Nanobody variants against archaemetzincin

Target, archaemetzincin from Pyrobaculum aerophilum: MRPRITVVAPSRIKPLEIPEFTTIWQFKDIDISHFLDLARGQCRADKVVEALSNGVKSPTVYVLDCDGYYPGLNFVFGLAVPVLKTAVVFTARLVGPRFEERLVKEITHEAGHLYGLAHCANPSCVMYFSNSLLDTDRKSPYFCPKCRENLARIL

Starting nanobody binder, numbered sequentially along the chain: QLQLVESGGGLVQAGGSMRLSCAASGTVDLYEVGWHRQAPGKQRELVAKIVFTITFYDDSVKGRFTISRDNTKNTVYLQMNSLKVEDTAVYYCAAQDLIFGENLYWGQGTQVTVSS

This is the structural model for those sequences.
Amino acid sequence: MRPRITVVAPSRIKPLEIPEFTTIWQFKDIDISHFLDLARGQCRADKVVEALSNGVKSPTVYVLDCDGYYPGLNFVFGLAVPVLKTAVVFTARLVGPRFEERLVKEITHEAGHLYGLAHCANPSCVMYFSNSLLDTDRKSPYFCPKCRENLARIL
Amino acid sequence: QLQLVESGGGLVQAGGSMRLSCAASGTVDLYEVGWHRQAPGKQRELVAKIVFTITFYDDSVKGRFTISRDNTKNTVYLQMNSLKVEDTAVYYCAAQDLIFGENLYWGQGTQVTVSS
């Protein structure tokens, strides 16, 4: 039985198969201007999650057309805050022919965090922390056996 | 790598107040920070947590305890008011990194004893 998540995405994105989750897709074009650091041209990931978590009752991953960051980092692909049941995935650095593949991996990664999974040291596991698109492109969209075991104990 | 040091515990009369401090060895802005407690013979339980500006409380302490943070001092506080004998426990600070990993760091604890 695959755990459930809600994905809230811009209307330009069609529903994608997320192998590790039963996914409910919702579409909303969220105004990101409130989250922009104008000097950087980037969205504060913490402010995004904090604001979008209002009213969230079940694990939800927001997909936003923005370039995300947090102070001390040049960028992030996403951020999950499990106690808020809310995560964000930023699309700006995922663009290109592999966009959908990359998006699936990043949604799966953040949803894994919402269900209590930690980062994995196995670079082929979707829970591996990506420092670059190369890391994302190398990892699979699946949990490795260890992370799957951990998820089963949590569920 | 992150070190947490609790302070402020001690003996207090029922109905009294006490403030616990959790001093971190580095920046905790990207951490979920919480207070847990463990009474003798009982399991450790969550008391309160803070992430960004958002706070959460166990029902047993809601309205009596307040968690807060001062990021300029890398310190998280637990203000405990209207203390009851059942609040007697060792109180632990815990911090979990939101970005780089699941590393859960614990302090060594501070004893709170509420006498009747």
């Amino acid at each position: 039985m695959r755990p459930r998540i809600t994905v809230v995405a811009p209307s330009r994105i069609k529903p994608l198969e997320i192998p590790e989750f039963t996914t409910i897709w919702q579409f909303k074009d969220i105004d990101i201007s409130h989250f922009l650091d104008l000097a950087r041209g980037q969205c504060r990931a913490d402010k995004v999650v904090e604001a979008l978590s209002n009213g969230v009752k079940s694990p939800t991953v927001y997909v936003l057309d923005c370039d995300g960051y947090y102070p001390g980092l040049n960028f992030v692909f996403g951020l999950a805050v499990p106690v808020l049941k809310t995560a964000v995935v930023f699309t700006a650095r995922l663009v290109g022919p592999r966009f959908e593949e990359r998006l699936v991996k990043e949604i799966t990664h953040e949803a894994g965090h919402l269900y209590g999974l930690a980062h994995c040291a196995n670079p082929s596991c979707v829970m591996y922390f990506s420092n670059s698109l190369l890391d994302t492109d190398r990892k699979s969209p699946y949990f490795c056996p260890k992370c799957r075991e951990n998820l089963a104990r949590i569920l | 790598q992150l070190q947490l040091v609790e302070s402020g515990g001690g003996l207090v009369q029922a109905g009294g107040s006490m403030r616990l401090s959790c001093a971190a060895s580095g920046t905790v802005d990207l951490y979920e920070v919480g207070w847990h407690r463990q009474a003798p013979g009982k399991q450790r339980e969550l008391v309160a947590k803070i992430v960004f500006t958002i706070t959460f409380y166990d029902d047993s302490v809601k309205g009596r305890f307040t968690i807060s943070r001062d990021n300029t001092k890398n310190t998280v506080y637990l203000q405990m008011n209207s203390l009851k004998v059942e609040d007697t426990a060792v109180y632990y600070c815990a911090a979990q990194d939101l970005i780089f990993g699941e590393n859960l760091y614990w302090g060594q604890g501070t004893q709170v004893t509420v006498s009747s």

All structures and binding effects described here are predicted by computation, and none is measured in a laboratory.

1. Changing F to T at position 52, in the binder's CDR2, is predicted to be damaging. The change swaps a large aromatic ring for a small polar side chain, but neither version can be placed reliably on the target, so contacts cannot explain the result. The starting sequence remains the template, meaning the best design so far, on which each trial is built and against which it is judged.

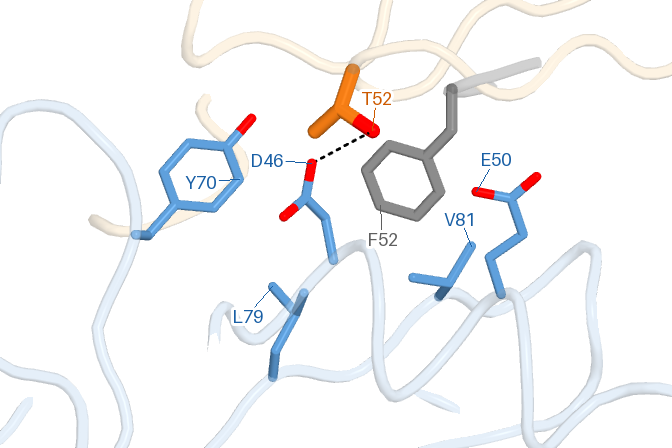
F to T at position 52, with the old side chain in gray, the new one in orange, and target D46, E50, Y70, L79 and V81 in blue. These views use one predicted model apiece and draw its polar contacts as dashes; a bond that most other predictions lack is treated as absent in the text.

2. With G to P at position 101, in CDR3, predicted affinity is far higher. The binder now has a well-defined placement, with P101 resting against target H113. Glycine leaves a loop flexible, whereas proline restricts the backbone and offers a nonpolar ring, so the gain may come both from shaping CDR3 and from the contact itself. This variant becomes the template.

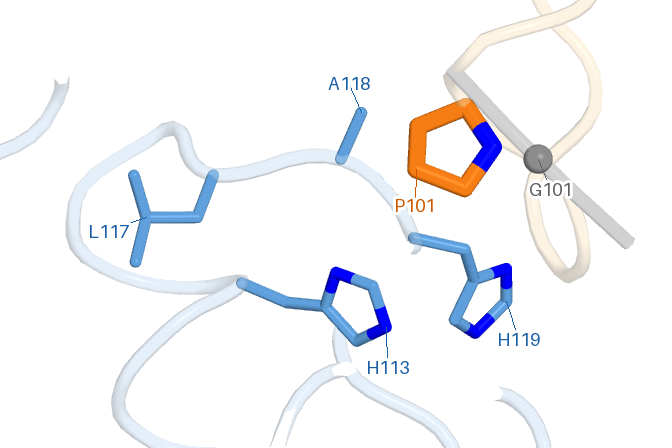
G to P at position 101, with target H113, L117, A118 and H119.

3. Changing L to G at position 30, in CDR1, probably lowers predicted affinity. L30 lies against target D46, Y70 and P71 and makes a backbone hydrogen bond to Y70, while glycine only grazes Y70. Binder E102 picks up a contact with target A118, but this seems too little to replace the leucine side chain. The template keeps L30.

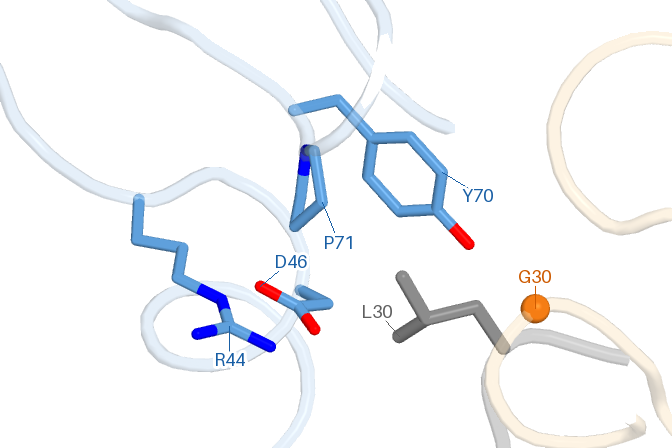
L to G at position 30, with target R44, D46, Y70 and P71.

4. The variant with E to L at position 102, in CDR3, is predicted to bind far more weakly. E102 sits against target H119 and hydrogen bonds to both its side chain and its backbone. Leucine's side chain cannot form such bonds and settles against target A118 instead. Binder I99 also loses target L73, and binder P101 loses target H113, which suggests that the glutamate anchors the surrounding loop. E102 stays.

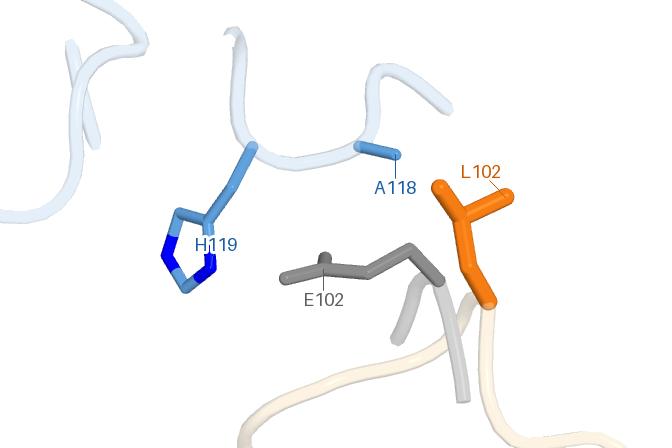
E to L at position 102, with target A118 and H119.

5. For I to A at position 99, in CDR3, predicted affinity is probably lower. I99 covers a hydrophobic patch of target Y70, L73, L79 and F129, of which alanine reaches only Y70, likely leaving the patch underfilled. Binder F100 gains a contact with target L73, but the backbone hydrogen bonds from binder L30 to target Y70 and from binder T53 to target E50 disappear. The change is not kept.

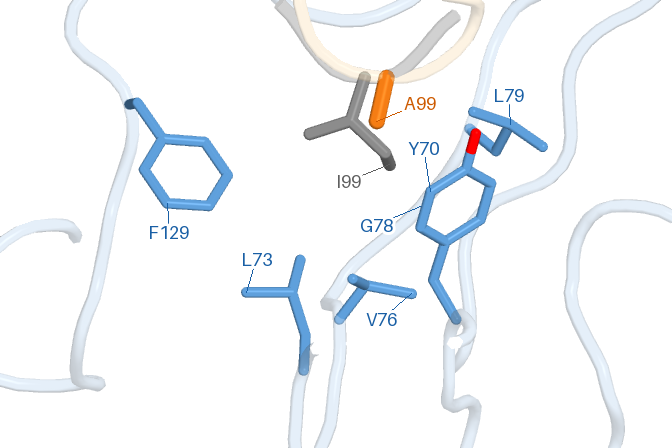
I to A at position 99, with target Y70, L73, V76, L79 and F129.

6. Changing L to Y at position 30 is predicted to be damaging. Tyrosine still lies against target Y70 and P71 and adds a hydrogen bond to the P71 backbone, while the backbone bond to Y70 passes to binder D29. The contact with target D46 is lost, however. The larger, flatter side chain may fit this spot less well despite its added bond, and L30 stays.

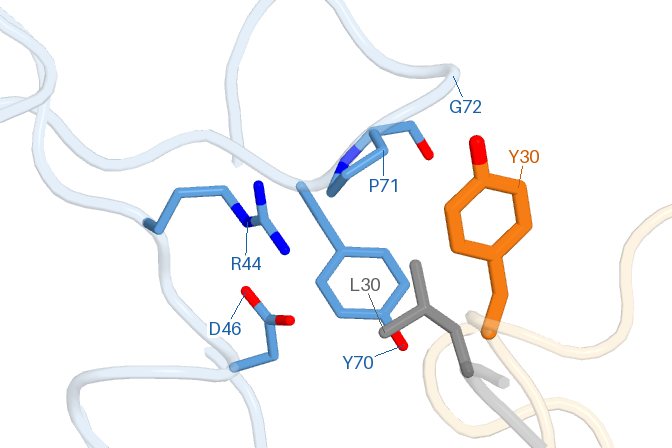
L to Y at position 30, with target R44, D46, Y70, P71 and G72.

7. With E to K at position 102, predicted affinity is far lower. Lysine only brushes target H119 and makes none of glutamate's hydrogen bonds. As with leucine, the contacts of binder I99 with target L73 and binder P101 with target H113 are lost. The similar behavior of a nonpolar and a positive side chain suggests that this site needs a hydrogen bond acceptor. The template is unchanged.

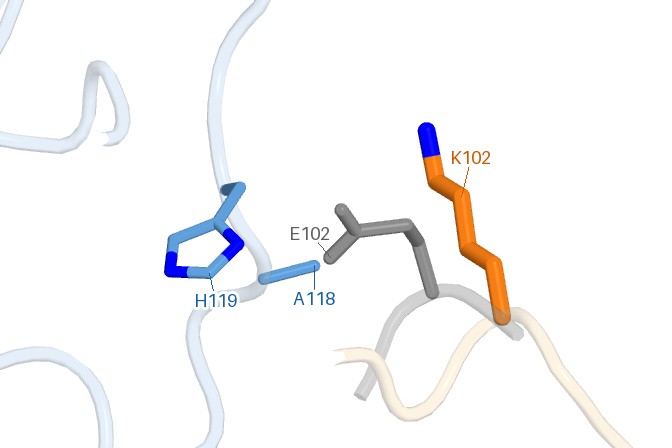
E to K at position 102, with target A118 and H119.

8. Changing I to L at position 99 is predicted to be advantageous. Leucine keeps target Y70, L79 and F129 and reaches V76 in place of L73. It is the same size as isoleucine but branches farther from the backbone, so a better match of shape is the likely reason. The gain comes despite the loss of backbone hydrogen bonds from binder L30 to target Y70 and binder T53 to target E50. L99 enters the template.

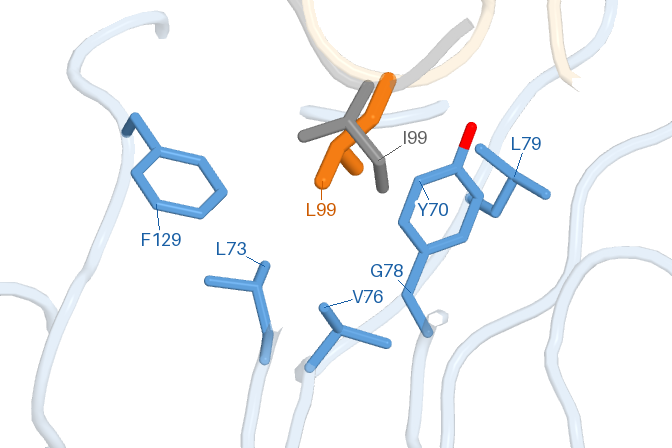
I to L at position 99, with target Y70, L73, V76, L79 and F129.

9. The change of T to S at position 53, in CDR2, is predicted to be tolerated, with about the same affinity. T53 hydrogen bonds to target E50, whereas serine makes only a glancing contact with it. Neither that bond nor threonine's methyl group appears to contribute much. The template keeps T53.

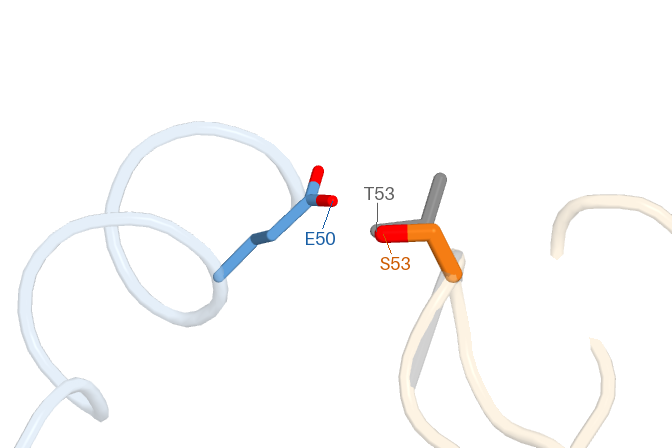
T to S at position 53, with target E50.

10. With L to I at position 30, the nanobody is predicted to bind more weakly. Isoleucine makes a backbone hydrogen bond to target Y70 but gives up leucine's packing against D46, Y70 and P71, and binder L99 loses target F129. Branching next to the backbone may keep the side chain from spanning this surface. Like glycine and tyrosine, it misses target D46, and L30 is retained.

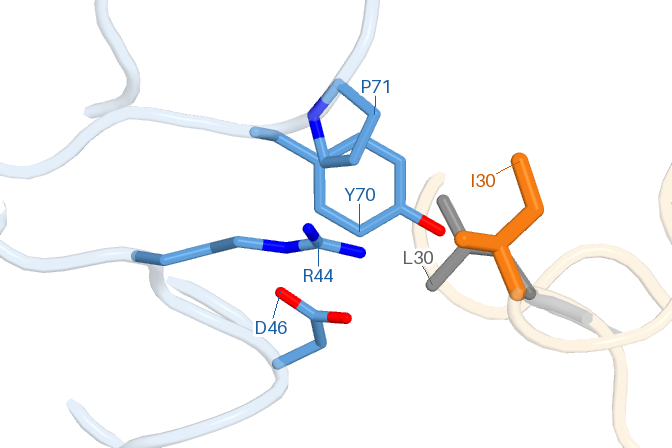
L to I at position 30, with target R44, D46, Y70 and P71.

11. Changing P to T at position 101 lowers predicted affinity. Proline's close fit against target H113 gives way to light contact with H113 and A118. Binder F100 and E102 no longer lie against target H119, and E102 loses its bond to that residue's backbone. New hydrogen bonds from binder L30 and D97 to target Y70, and a contact from binder F100 to target L73, do not compensate. Proline probably holds its neighbors in position, and it stays.

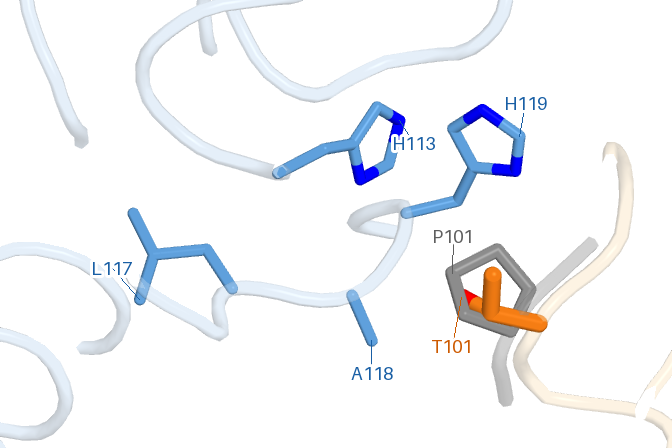
P to T at position 101, with target H113, L117, A118 and H119.

12. For L to I at position 98, in CDR3, predicted affinity is essentially unchanged. L98 skims target Y70, L79, A80 and V81, while isoleucine sits more firmly against L79. Binder T53 gains a backbone hydrogen bond to target E50, but binder K49 loses target V83 and binder L99 loses target F129. These shifts may cancel out, and the template keeps L98.

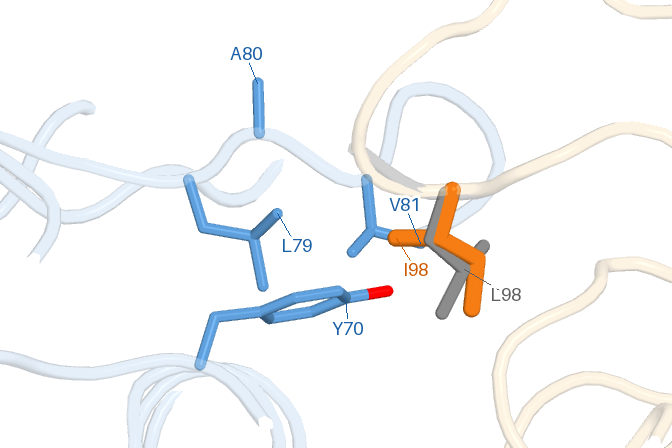
L to I at position 98, with target Y70, L79, A80 and V81.

13. Changing F to E at position 52 is predicted to be severely damaging. The uncharged F52 ring lies across target D46, E50, V81 and L84. Glutamate loses the hydrophobic partners and brings a negative charge close to D46 and E50, which likely repel it. Binder K49 and V51 also lose target V83. Salt bridges from E52 to target K47 and from binder D29 to target R44, along with new backbone hydrogen bonds, do not offset this. F52 stays.

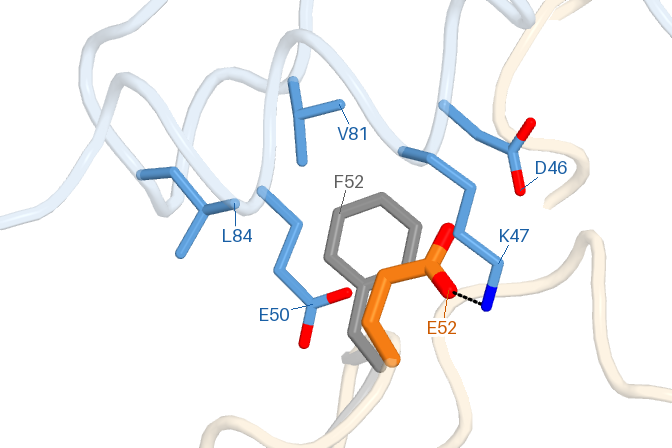
F to E at position 52, with target D46, K47, E50, V81 and L84.

14. The variant with E to L at position 32, in CDR1, is predicted to bind more tightly. Both side chains rest against target V83, so the contacts alone do not explain the gain. A plausible reason is that leucine suits a nonpolar valine, whereas glutamate must shed water there without a compensating charge. L32 joins the template.

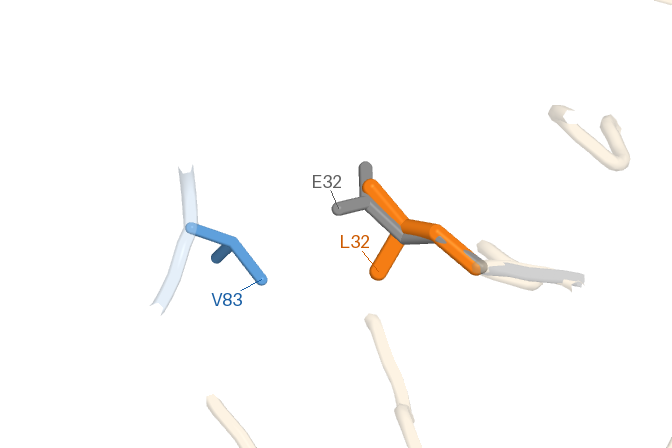
E to L at position 32, with target V83.

15. When F to E at position 52 is made on the template carrying L32, predicted affinity is again far lower. F52 lies against target D46, E50 and L84, but the variant has no reliable placement, so its contacts cannot be interpreted. The result is consistent with the charge repulsion and lost packing inferred in trial 13. The change is dropped.

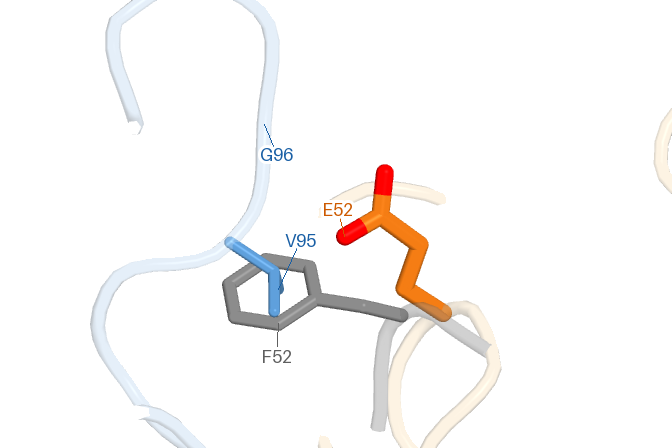
F to E at position 52, with the old binder laid onto the new pose and target V95 and G96 drawn.

16. Changing F to A at position 56, in CDR2, is predicted to be damaging. F56 covers target V83 and L84, while alanine makes no lasting contact with the target, and binder L99 also loses target F129. A methyl group is presumably too short to reach this hydrophobic surface. The template keeps F56.

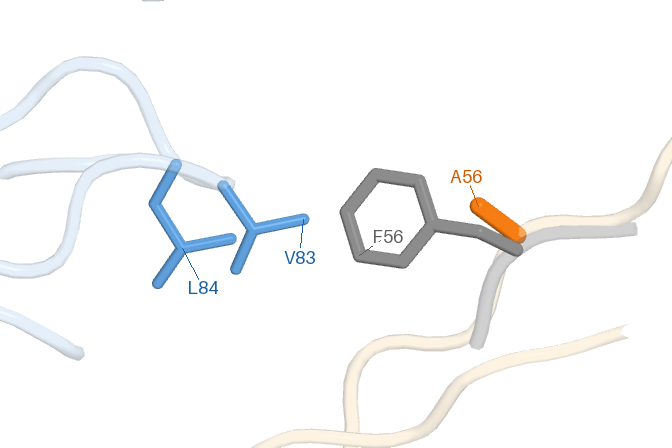
F to A at position 56, with target V83 and L84.

17. The change of V to I at position 28, in CDR1, is predicted to be tolerated, with no clear shift in affinity. Neither residue stays in contact with the target, which may explain the indifference. Binder L30 and L99 gain backbone hydrogen bonds to target Y70, and binder L98 settles against target V81, without a predicted benefit. V28 is retained.

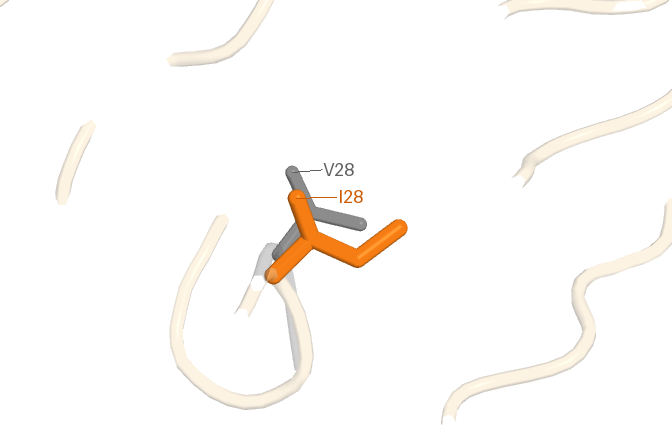
V to I at position 28, with no target residue close enough to be drawn.

The best design overall carries G to P at position 101, I to L at position 99 and E to L at position 32. It has a confidently modelled interface and is predicted to bind far more tightly than the starting nanobody.

Final sequence: QLQLVESGGGLVQAGGSMRLSCAASGTVDLYLVGWHRQAPGKQRELVAKIVFTITFYDDSVKGRFTISRDNTKNTVYLQMNSLKVEDTAVYYCAAQDLLFPENLYWGQGTQVTVSS

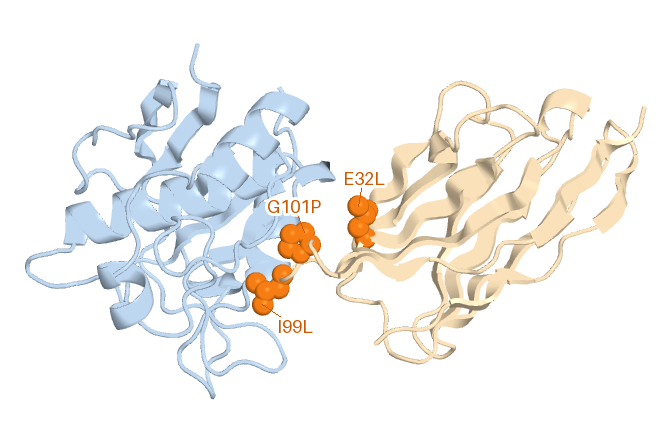
The final complex, with the target in pale blue, the binder in pale orange and the side chains that differ from the start as orange spheres.

Against this target, the predictions favor a CDR3 that combines hydrophobic fit, a constrained backbone and a polar anchor. That means leucine at binder position 99 against target Y70, V76, L79 and F129, proline at 101 against target H113, and glutamate at 102 hydrogen bonded to target H119. Binder F100 also lies against target H119 and F129, although no trial varies it.

In CDR1 and CDR2, the predictions favor nonpolar side chains of suitable shape: leucine at 30 across target D46, Y70 and P71, leucine at 32 on target V83, phenylalanine at 52 over target D46, E50 and L84, and phenylalanine at 56 on target V83 and L84. Binder K49, V51 and I54 add untested contacts around that same valine and leucine, while positions 28, 53 and 98 accept the conservative changes tried.

The predictions disfavor a negative charge at binder position 52, glutamate at 32, glycine or threonine at 101, and leucine or lysine at 102. They also disfavor tyrosine or isoleucine at 30 and smaller side chains at 52 and 56, and probably at 30 and 99. Added hydrogen bonds or salt bridges do not raise predicted affinity in these trials when the main packing contacts are lost along the way.